User: The target is the regulator of nucleoside diphosphate kinase from Betaproteobacteria.

Target sequence: MTDQDIRLITELDAARIRELGHRLPGRGESVGALAGLIDMVEQEAEIVPGAGIDPDVVTVNSTVSFRDEVTRSVHRVTVVYPHEMSVGKRRISVVSPVGRALLGSRAGGLAAVELPDGTHRMIRLLEIHYQPEAAGHFTR

Starting nanobody sequence: EVQLQASGGGLVQAGGSLRLSCAASRSLSEFTILGWYRQAPGKQRELVASINTRDTANYPDSVKGRFAISRDNAENTVYLQMNSLKPEDTAVYYCNTKDMFDNSFWGQGTQVTVSS

The predicted pose of the binder on its target:
């Protein structure tokens, strides 16, 4: 596996994602999507301190640009926790299909967005405009 | 924002047909699921048809074989063909889309009334 295949997740983001699993019990796609995210964090990702995370990795509250490979549209979004999402402010939930695909991914790479029907949509991460950790904002 | 405009409702006798249309303000390829829902007075809103990005359609048993969802990407329009209509199909019909950010968008309803 290359370094680009390994997701890097901060200790704070991992803790907060686990906490979401305790607060969002229920039915539907959100339960399966969140369970998958928690499983990635616990079994596949490399967990690092925020001060040690590479600045080209997407963390929660990072602002990034990506290209949708189906529509060719470029989007600029901020990945946030669910209660902070806002369509008008381009704040997308970390548990949304795109949010899950972006978290822990590196700039320049492709990510597979898993849709509710089990199909995948490819996106390319173009740039990270703001990463809290790179800016010294370790509790954001 | 996404705007959805549903049309094509009306009064029809049992056994008749209607075709509903839903025009979207954005390319349909921006959505991951397209669907039609209905709500009769005093009832919960229910799904009557959905179509995914691979054009796989899904229907509840109550309408399967009678209703058909389709899309026209060039016209940014989703259709619901309703055949063999029954009085119990009387409801307000809504189109709905969901995107890859998990946002859900709803059109205004169009009334369908099936007389016996």
């Amino acid at each position: 596996m290359t370094d680009q295949d390994i997701r890097l997740i901060t200790e704070l983001d991992a803790a907060r994602i686990r906490e979401l699993g305790h607060r969002l019990p229920g039915r539907g796609e959100s339960v399966g999507a969140l369970a998958g995210l928690i499983d990635m964090v616990e079994q596949e990702a490399e967990i690092v301190p925020g001060a040690g995370i590479d600045p080209d990795v997407v963390t929660v509250n990072s602002t990034v640009s990506f290209r949708d490979e189906v529509t060719r549209s470029v989007h600029r979004v901020t990945v946030v926790y669910p209660h902070e999402m806002s369509v008008g402010k381009r704040r997308i939930s970390v548990v949304s299909p795109v949010g899950r695909a972006l978290l822990g991914s590196r700039a320049g790479g492709l990510a597979a967005v898993e849709l509710p029907d089990g199909t995948h949509r490819m996106i390319r991460l173009l740039e990270i405009h703001y990463q809290p950790e790179a800016a010294g904002h370790f509790t954001r | 924002e996404v705007q959805l405009q549903a049309s094509g409702g009306g009064l029809v006798q049992a056994g008749g047909s209607l075709r509903l249309s839903c025009a979207a303000s954005r390319s349909l390829s921006e959505f991951t699921i397209l669907g039609w829902y209905r709500q009769a007075p005093g009832k919960q809103r229910e799904l009557v048809a959905s179509i995914n990005t691979r054009d796989t359609a899904n229907y509840p048993d109550s309408v399967k074989g009678r209703f058909a969802i389709s899309r026209d990407n060039a016209e940014n329009t989703v259709y619901l063909q309703m055949n063999s209509l029954k009085p119990e199909d009387t409801a307000v019909y809504y189109c709905n889309t969901k995107d890859m950010f998990d946002n859900s968008f709803w059109g205004q309803g169009t009334q369908v009334t099936v007389s016996s």

All structures and effects here come from computation, not from experiment. Numbering each chain sequentially, what does Thr53→Ser do in the nanobody's CDR2?

Reply: Predicted binding is essentially unchanged. Serine keeps threonine's hydroxyl and drops its methyl group. Neither the starting nanobody nor this candidate can be placed reliably on the target, so there are no contacts to compare. The starting design remains the parent sequence.

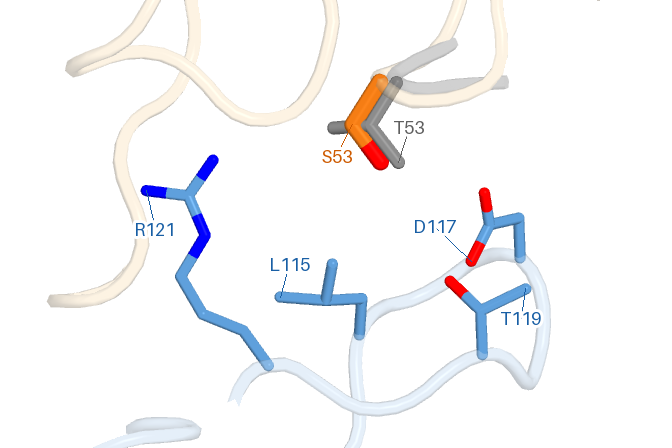
Thr53→Ser near target Leu115, Asp117, Thr119 and Arg121, with the old side chain in gray, the new one in orange and target residues in blue. The close-ups each come from a single predicted structure, whose polar contacts are dashed; the text follows the consensus of the predictions, so the two can differ.

User: What about Glu30→Ser in CDR1?

Reply: This candidate ranks about level with the parent sequence. Trading a negative charge for a small, neutral side chain leaves the binding mode just as uncertain, and Glu30 stays.

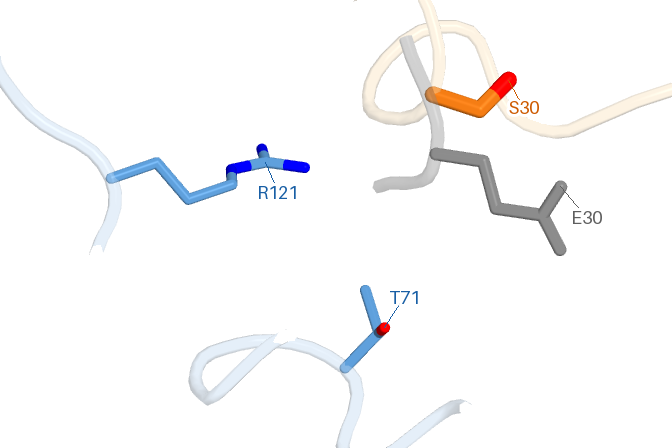
Glu30→Ser, shown with target Thr71 and Arg121.

User: And Met100→Asn in CDR3?

Reply: It is expected to be a weaker binder, so Met100 is kept. Asparagine is shorter and much more polar than methionine. Losing hydrophobic surface may matter here, but with neither version docked convincingly, no particular contact can be blamed.

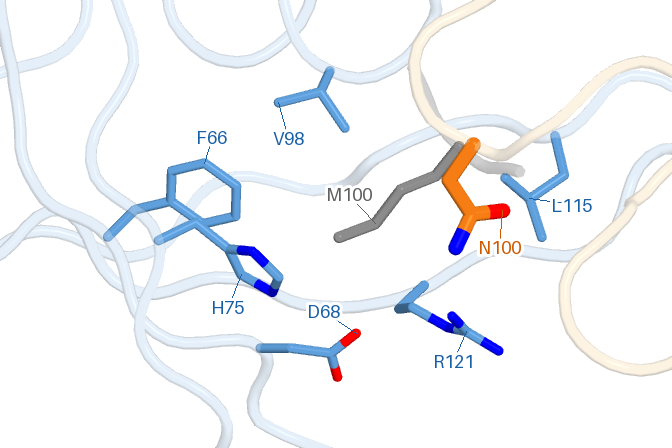
Met100→Asn among target Phe66, Asp68, His75, Val98, Leu115 and Arg121.

User: How does Ser29→Tyr + Phe31→Gly + Asp102→Phe fare?

Reply: It ranks worse and is dropped. CDR1 gains one aromatic ring and loses another to a flexible glycine, while CDR3 exchanges a charge for a ring. The three mutations come together and the placement stays unresolved, so their effects cannot be separated.

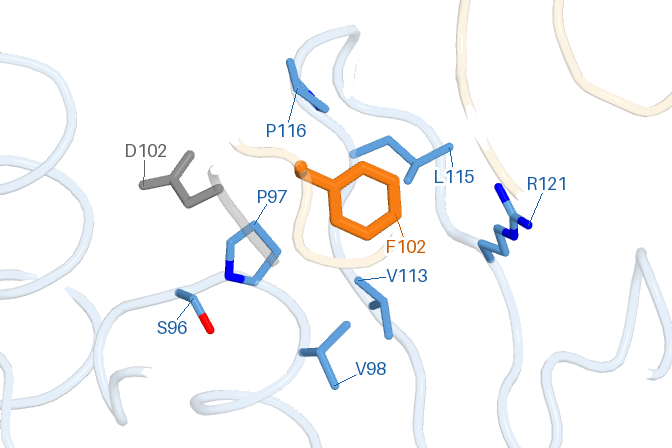
Asp102→Phe, with target residues including Ser96, Pro97, Val98 and Pro116.

User: What happens with Thr53→Val?

Reply: Predicted binding is reduced, and Thr53 stays. Valine has nearly the shape of threonine, with a methyl in place of the hydroxyl. Since serine is tolerated, the polar group may be the useful part, though there is no dependable model of the complex to confirm that.

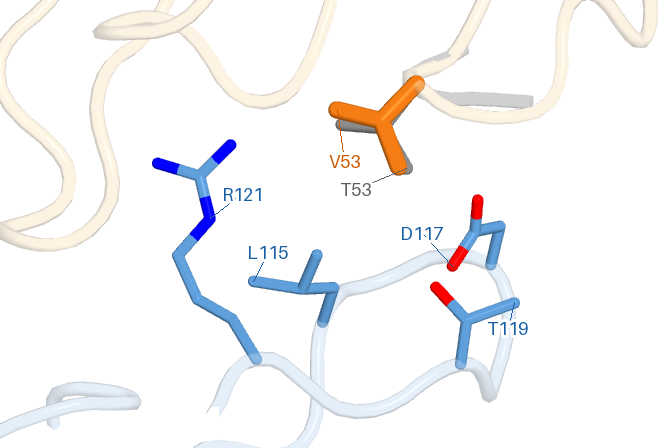
Thr53→Val beside target Leu115, Asp117, Thr119 and Arg121.

User: And Thr53→Asp?

Reply: The ranking hardly moves, and the parent sequence stands. Serine and aspartate both match threonine while valine falls behind, which suggests a preference for a polar side chain. The nanobody's position is still too uncertain to name a partner for it.

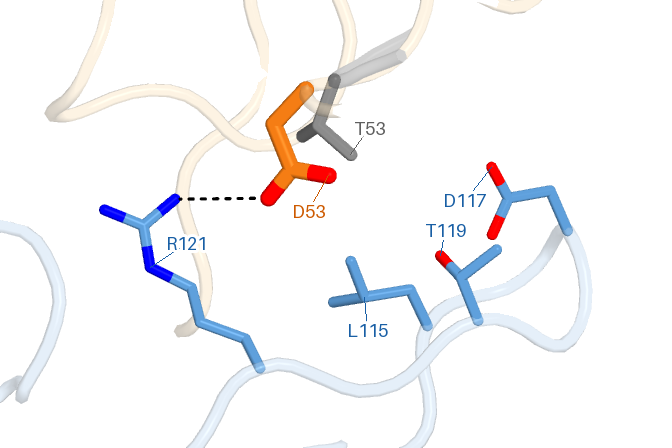
Thr53→Asp, drawn with target Leu115, Asp117, Thr119 and Arg121.

User: What does Ile33→Tyr + Ala57→Thr + Asp102→Gly do?

Reply: Predicted binding is about the same, and none of the three is carried forward. The candidate adds an aromatic ring to CDR1 and a hydroxyl to CDR2, and removes an acidic side chain from CDR3. No clear binding mode emerges. Each mutation could be neutral, or their effects could cancel.

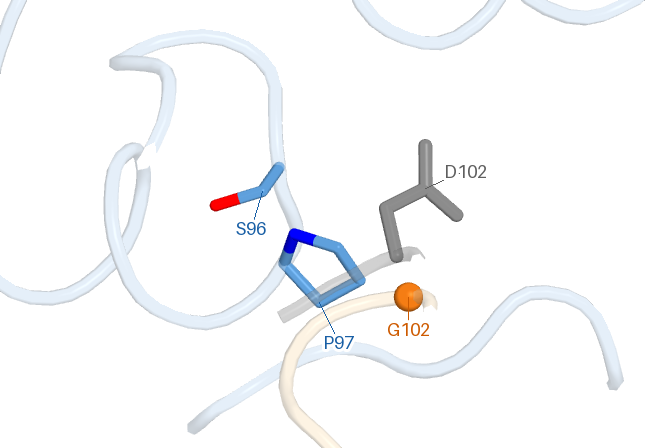
Asp102→Gly next to target Ser96 and Pro97.

User: How about Phe101→Gln in CDR3?

Reply: It ranks much like the parent sequence, which is retained. A flexible, polar amide does no better than the rigid aromatic ring, and neither gives a trustworthy fit against the target.

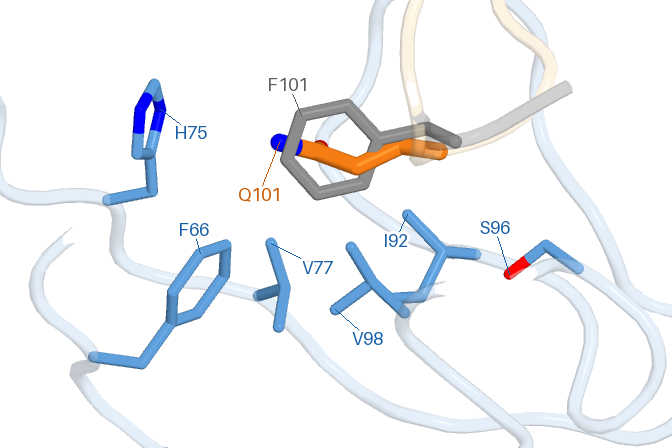
Phe101→Gln among target Phe66, His75, Val77, Ile92, Ser96 and Val98.

User: And Phe101→Met?

Reply: This is expected to be a far stronger binder, and it becomes the parent sequence. Where the phenylalanine version has no settled placement, this one docks with Met101 against target Phe66, His75 and Ile92, all on strands, and Val98 on a helix. That patch is largely hydrophobic. Methionine probably suits it by being both nonpolar and flexible, since phenylalanine offers only the first property and glutamine only the second.

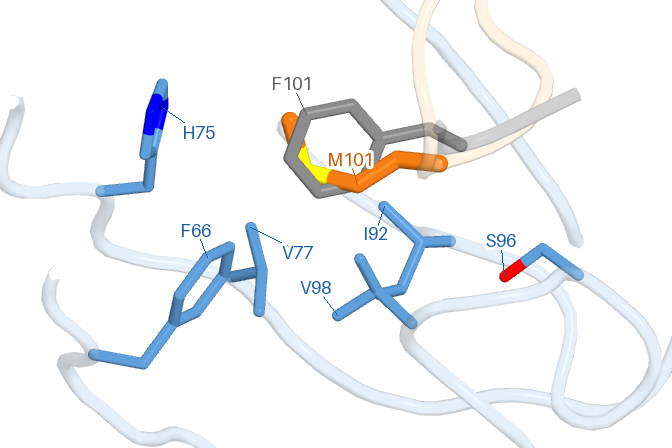
Phe101→Met, shown with target Phe66, His75, Val77, Ile92, Ser96 and Val98.

User: With Met101 in place, what does Met100→Tyr do?

Reply: Predicted binding is sharply reduced, so Met100 stays. In the parent sequence it nestles against target Val98, Val113, Leu115, Asp68 and Arg121, and its backbone forms a hydrogen bond with the backbone of target Val98. With tyrosine, the complex is no longer well defined. A broad, rigid ring may not fit where methionine can bend, and the earlier asparagine may be too short and polar for the same site.

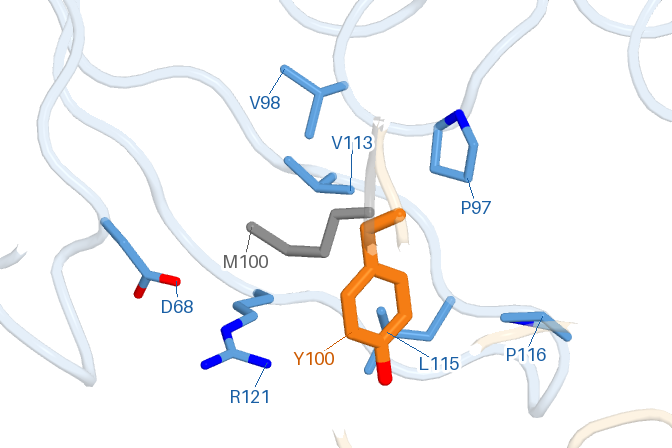
Met100→Tyr, with target residues including Asp68, Val98, Val113, Leu115 and Arg121.

User: What about Arg54→Gln in CDR2?

Reply: Predicted binding is effectively unchanged, and Arg54 is kept. Both side chains rest against target Asp117, in a loop, and Thr119, on a strand. Although an aspartate is close by, the arginine's positive charge appears to add little.

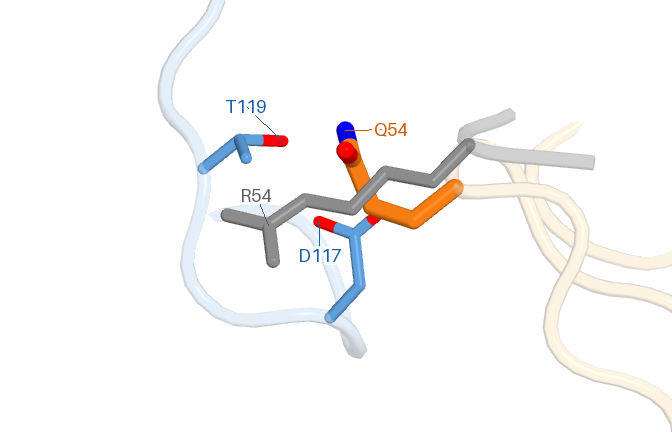
Arg54→Gln beside target Asp117 and Thr119.

User: How does Glu30→His + Met100→Gln + Asn103→Val compare?

Reply: It ranks far worse and is discarded. In the parent sequence, Glu30 only grazes target Thr71, Ser73 and Arg121, Asn103 lies against target Val87, and Met100 occupies its site by target Val98, Val113 and Leu115. The candidate loses that defined arrangement. Putting a polar amide in place of Met100 is a plausible cause, given the asparagine result, but the other two mutations may contribute.

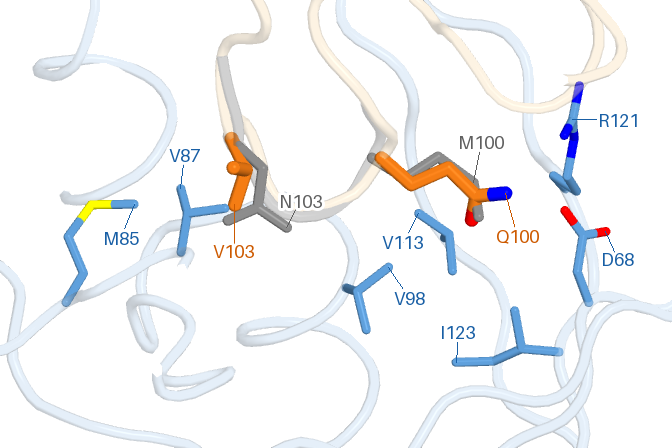
Met100→Gln + Asn103→Val, laid onto the parent sequence's pose, with target residues including Val87, Val98, Val113 and Arg121.

User: And Asp102→Leu on its own?

Reply: The result is expected to be a much weaker binder, so Asp102 remains. Aspartate sits against Ser96 in a target loop, whereas the leucine version cannot be positioned with confidence. That one contact does not explain so large a loss. Bulky hydrophobic groups may be unwelcome here, which would fit the decline with phenylalanine and the level result with glycine, although both of those come with other mutations on the starting sequence.

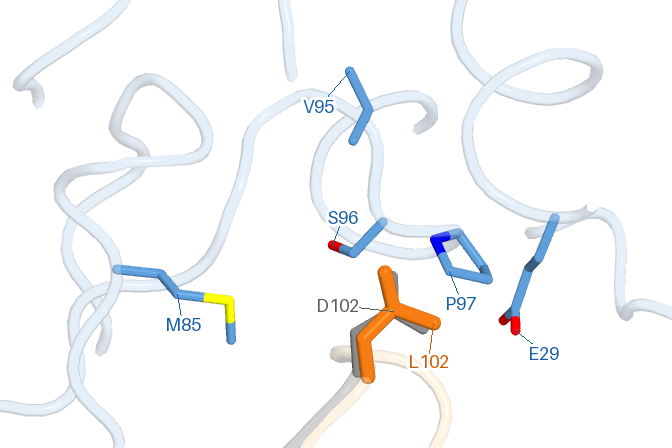
Asp102→Leu near target Glu29, Met85, Val95, Ser96 and Pro97.

User: What does Thr32→Val + Lys98→Arg + Asn103→Arg do?

Reply: Predicted binding is improved, and all three mutations enter the parent sequence. In CDR1, Thr32 touches target Pro116, while Val32 reaches both Pro116 and Leu115, a nonpolar pair that suits its methyl groups. In CDR3, Lys98 has no consistent partner, but Arg98 forms a salt bridge with target Glu29. Arg103 lies against target Val87, as asparagine does. The added packing and the charge pair are both plausible sources of the gain, but no mutation is tested alone.

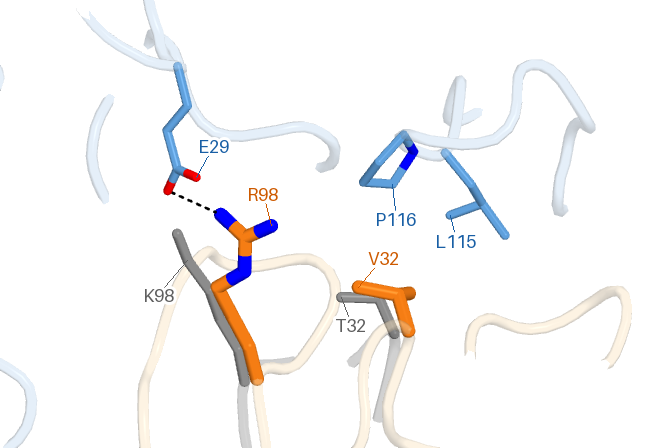
Thr32→Val + Lys98→Arg, shown with target Glu29, Leu115 and Pro116.

User: What about Ser29→Leu in the nanobody's CDR1?

Reply: It ranks better, so Leu29 joins the parent sequence. With either serine or leucine, the backbone at this position forms a hydrogen bond to target Arg121. The contacts therefore do not account for the gain. Leucine might influence the shape of the loop, but that is conjecture.

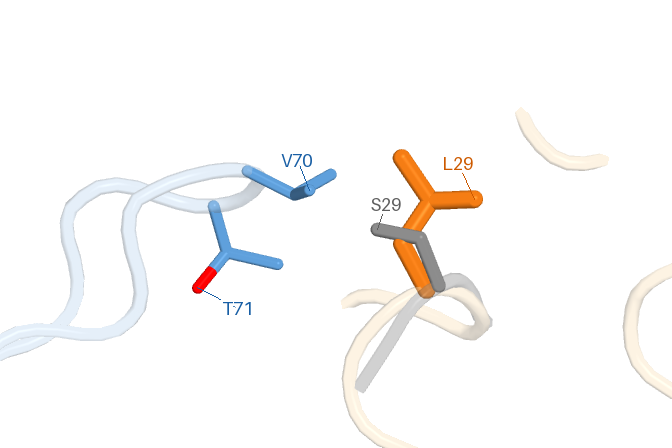
Ser29→Leu, drawn with target Val70 and Thr71.

User: How does Asn52→Trp in CDR2 fare?

Reply: Predicted binding is reduced, and Asn52 is retained. Asparagine only brushes target Asp117, while tryptophan presses against both Pro116 and Asp117. More contact is not necessarily better: the large ring may crowd this target loop or shield the aspartate from water without satisfying its charge.

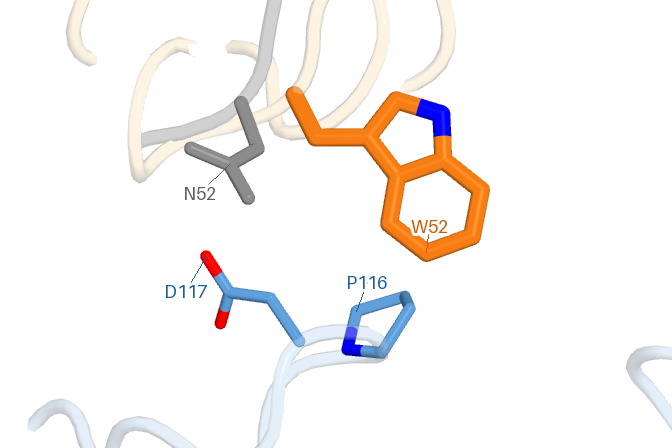
Asn52→Trp next to target Pro116 and Asp117.

User: And Arg54→Ile?

Reply: It ranks about the same, so Arg54 stays. Arginine rests on target Asp117 and Thr119, and the shorter isoleucine makes only glancing contact with them. With charged, polar and hydrophobic side chains all faring alike, this position seems to contribute little.

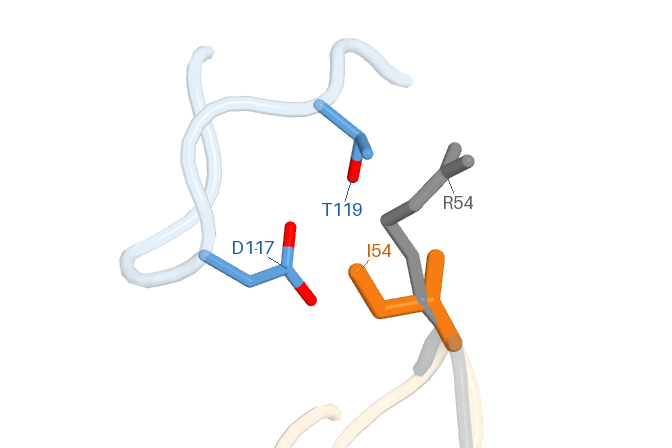
Arg54→Ile beside target Asp117 and Thr119.

User: Which design is best overall?

Reply: It is the one carrying Ser29→Leu + Thr32→Val + Lys98→Arg + Phe101→Met + Asn103→Arg. It is expected to be a far stronger binder than the starting nanobody, though confidence in its modelled interface is only moderate.

Final sequence: EVQLQASGGGLVQAGGSLRLSCAASRSLLEFVILGWYRQAPGKQRELVASINTRDTANYPDSVKGRFAISRDNAENTVYLQMNSLKPEDTAVYYCNTRDMMDRSFWGQGTQVTVSS

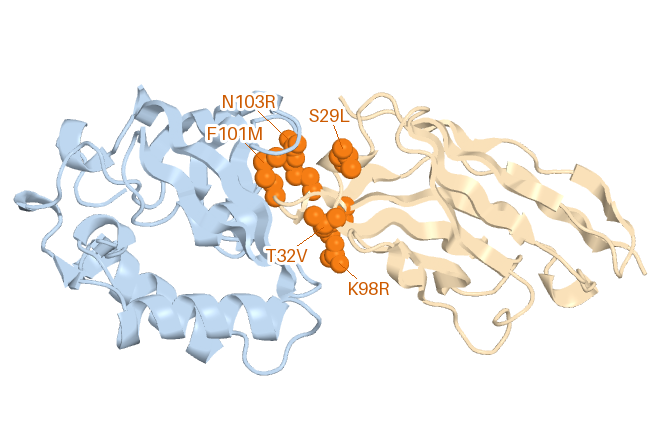
The final complex, with the target in pale blue, the nanobody in pale orange and the side chains that differ from the start as orange spheres.

User: What does this target want from a binder?

Reply: Above all, the predictions favor two flexible, hydrophobic side chains in CDR3. Met101 meets the patch formed by target Phe66, His75, Ile92 and Val98. Met100 packs by target Val98, Val113 and Leu115, with a backbone hydrogen bond to Val98. Methionine is the best residue tried at both positions.

Around that core, they favor the combination of a small nonpolar Val32 against target Leu115 and Pro116, a positive Arg98 paired with target Glu29, and Arg103 on target Val87. Leucine is preferred to serine at nanobody position 29, for unclear reasons. Position 53 seems best kept polar, and in the final model Thr53 forms a hydrogen bond to target Asp117. Nanobody Glu30 makes another to target Ser73, although serine at position 30 is neutral in the starting sequence. Position 54 tolerates varied chemistry.

On the nanobody, the predictions argue against aromatic rings or polar amides at positions 100 and 101, a bulky hydrophobic replacement for Asp102, valine at position 53 and tryptophan at position 52.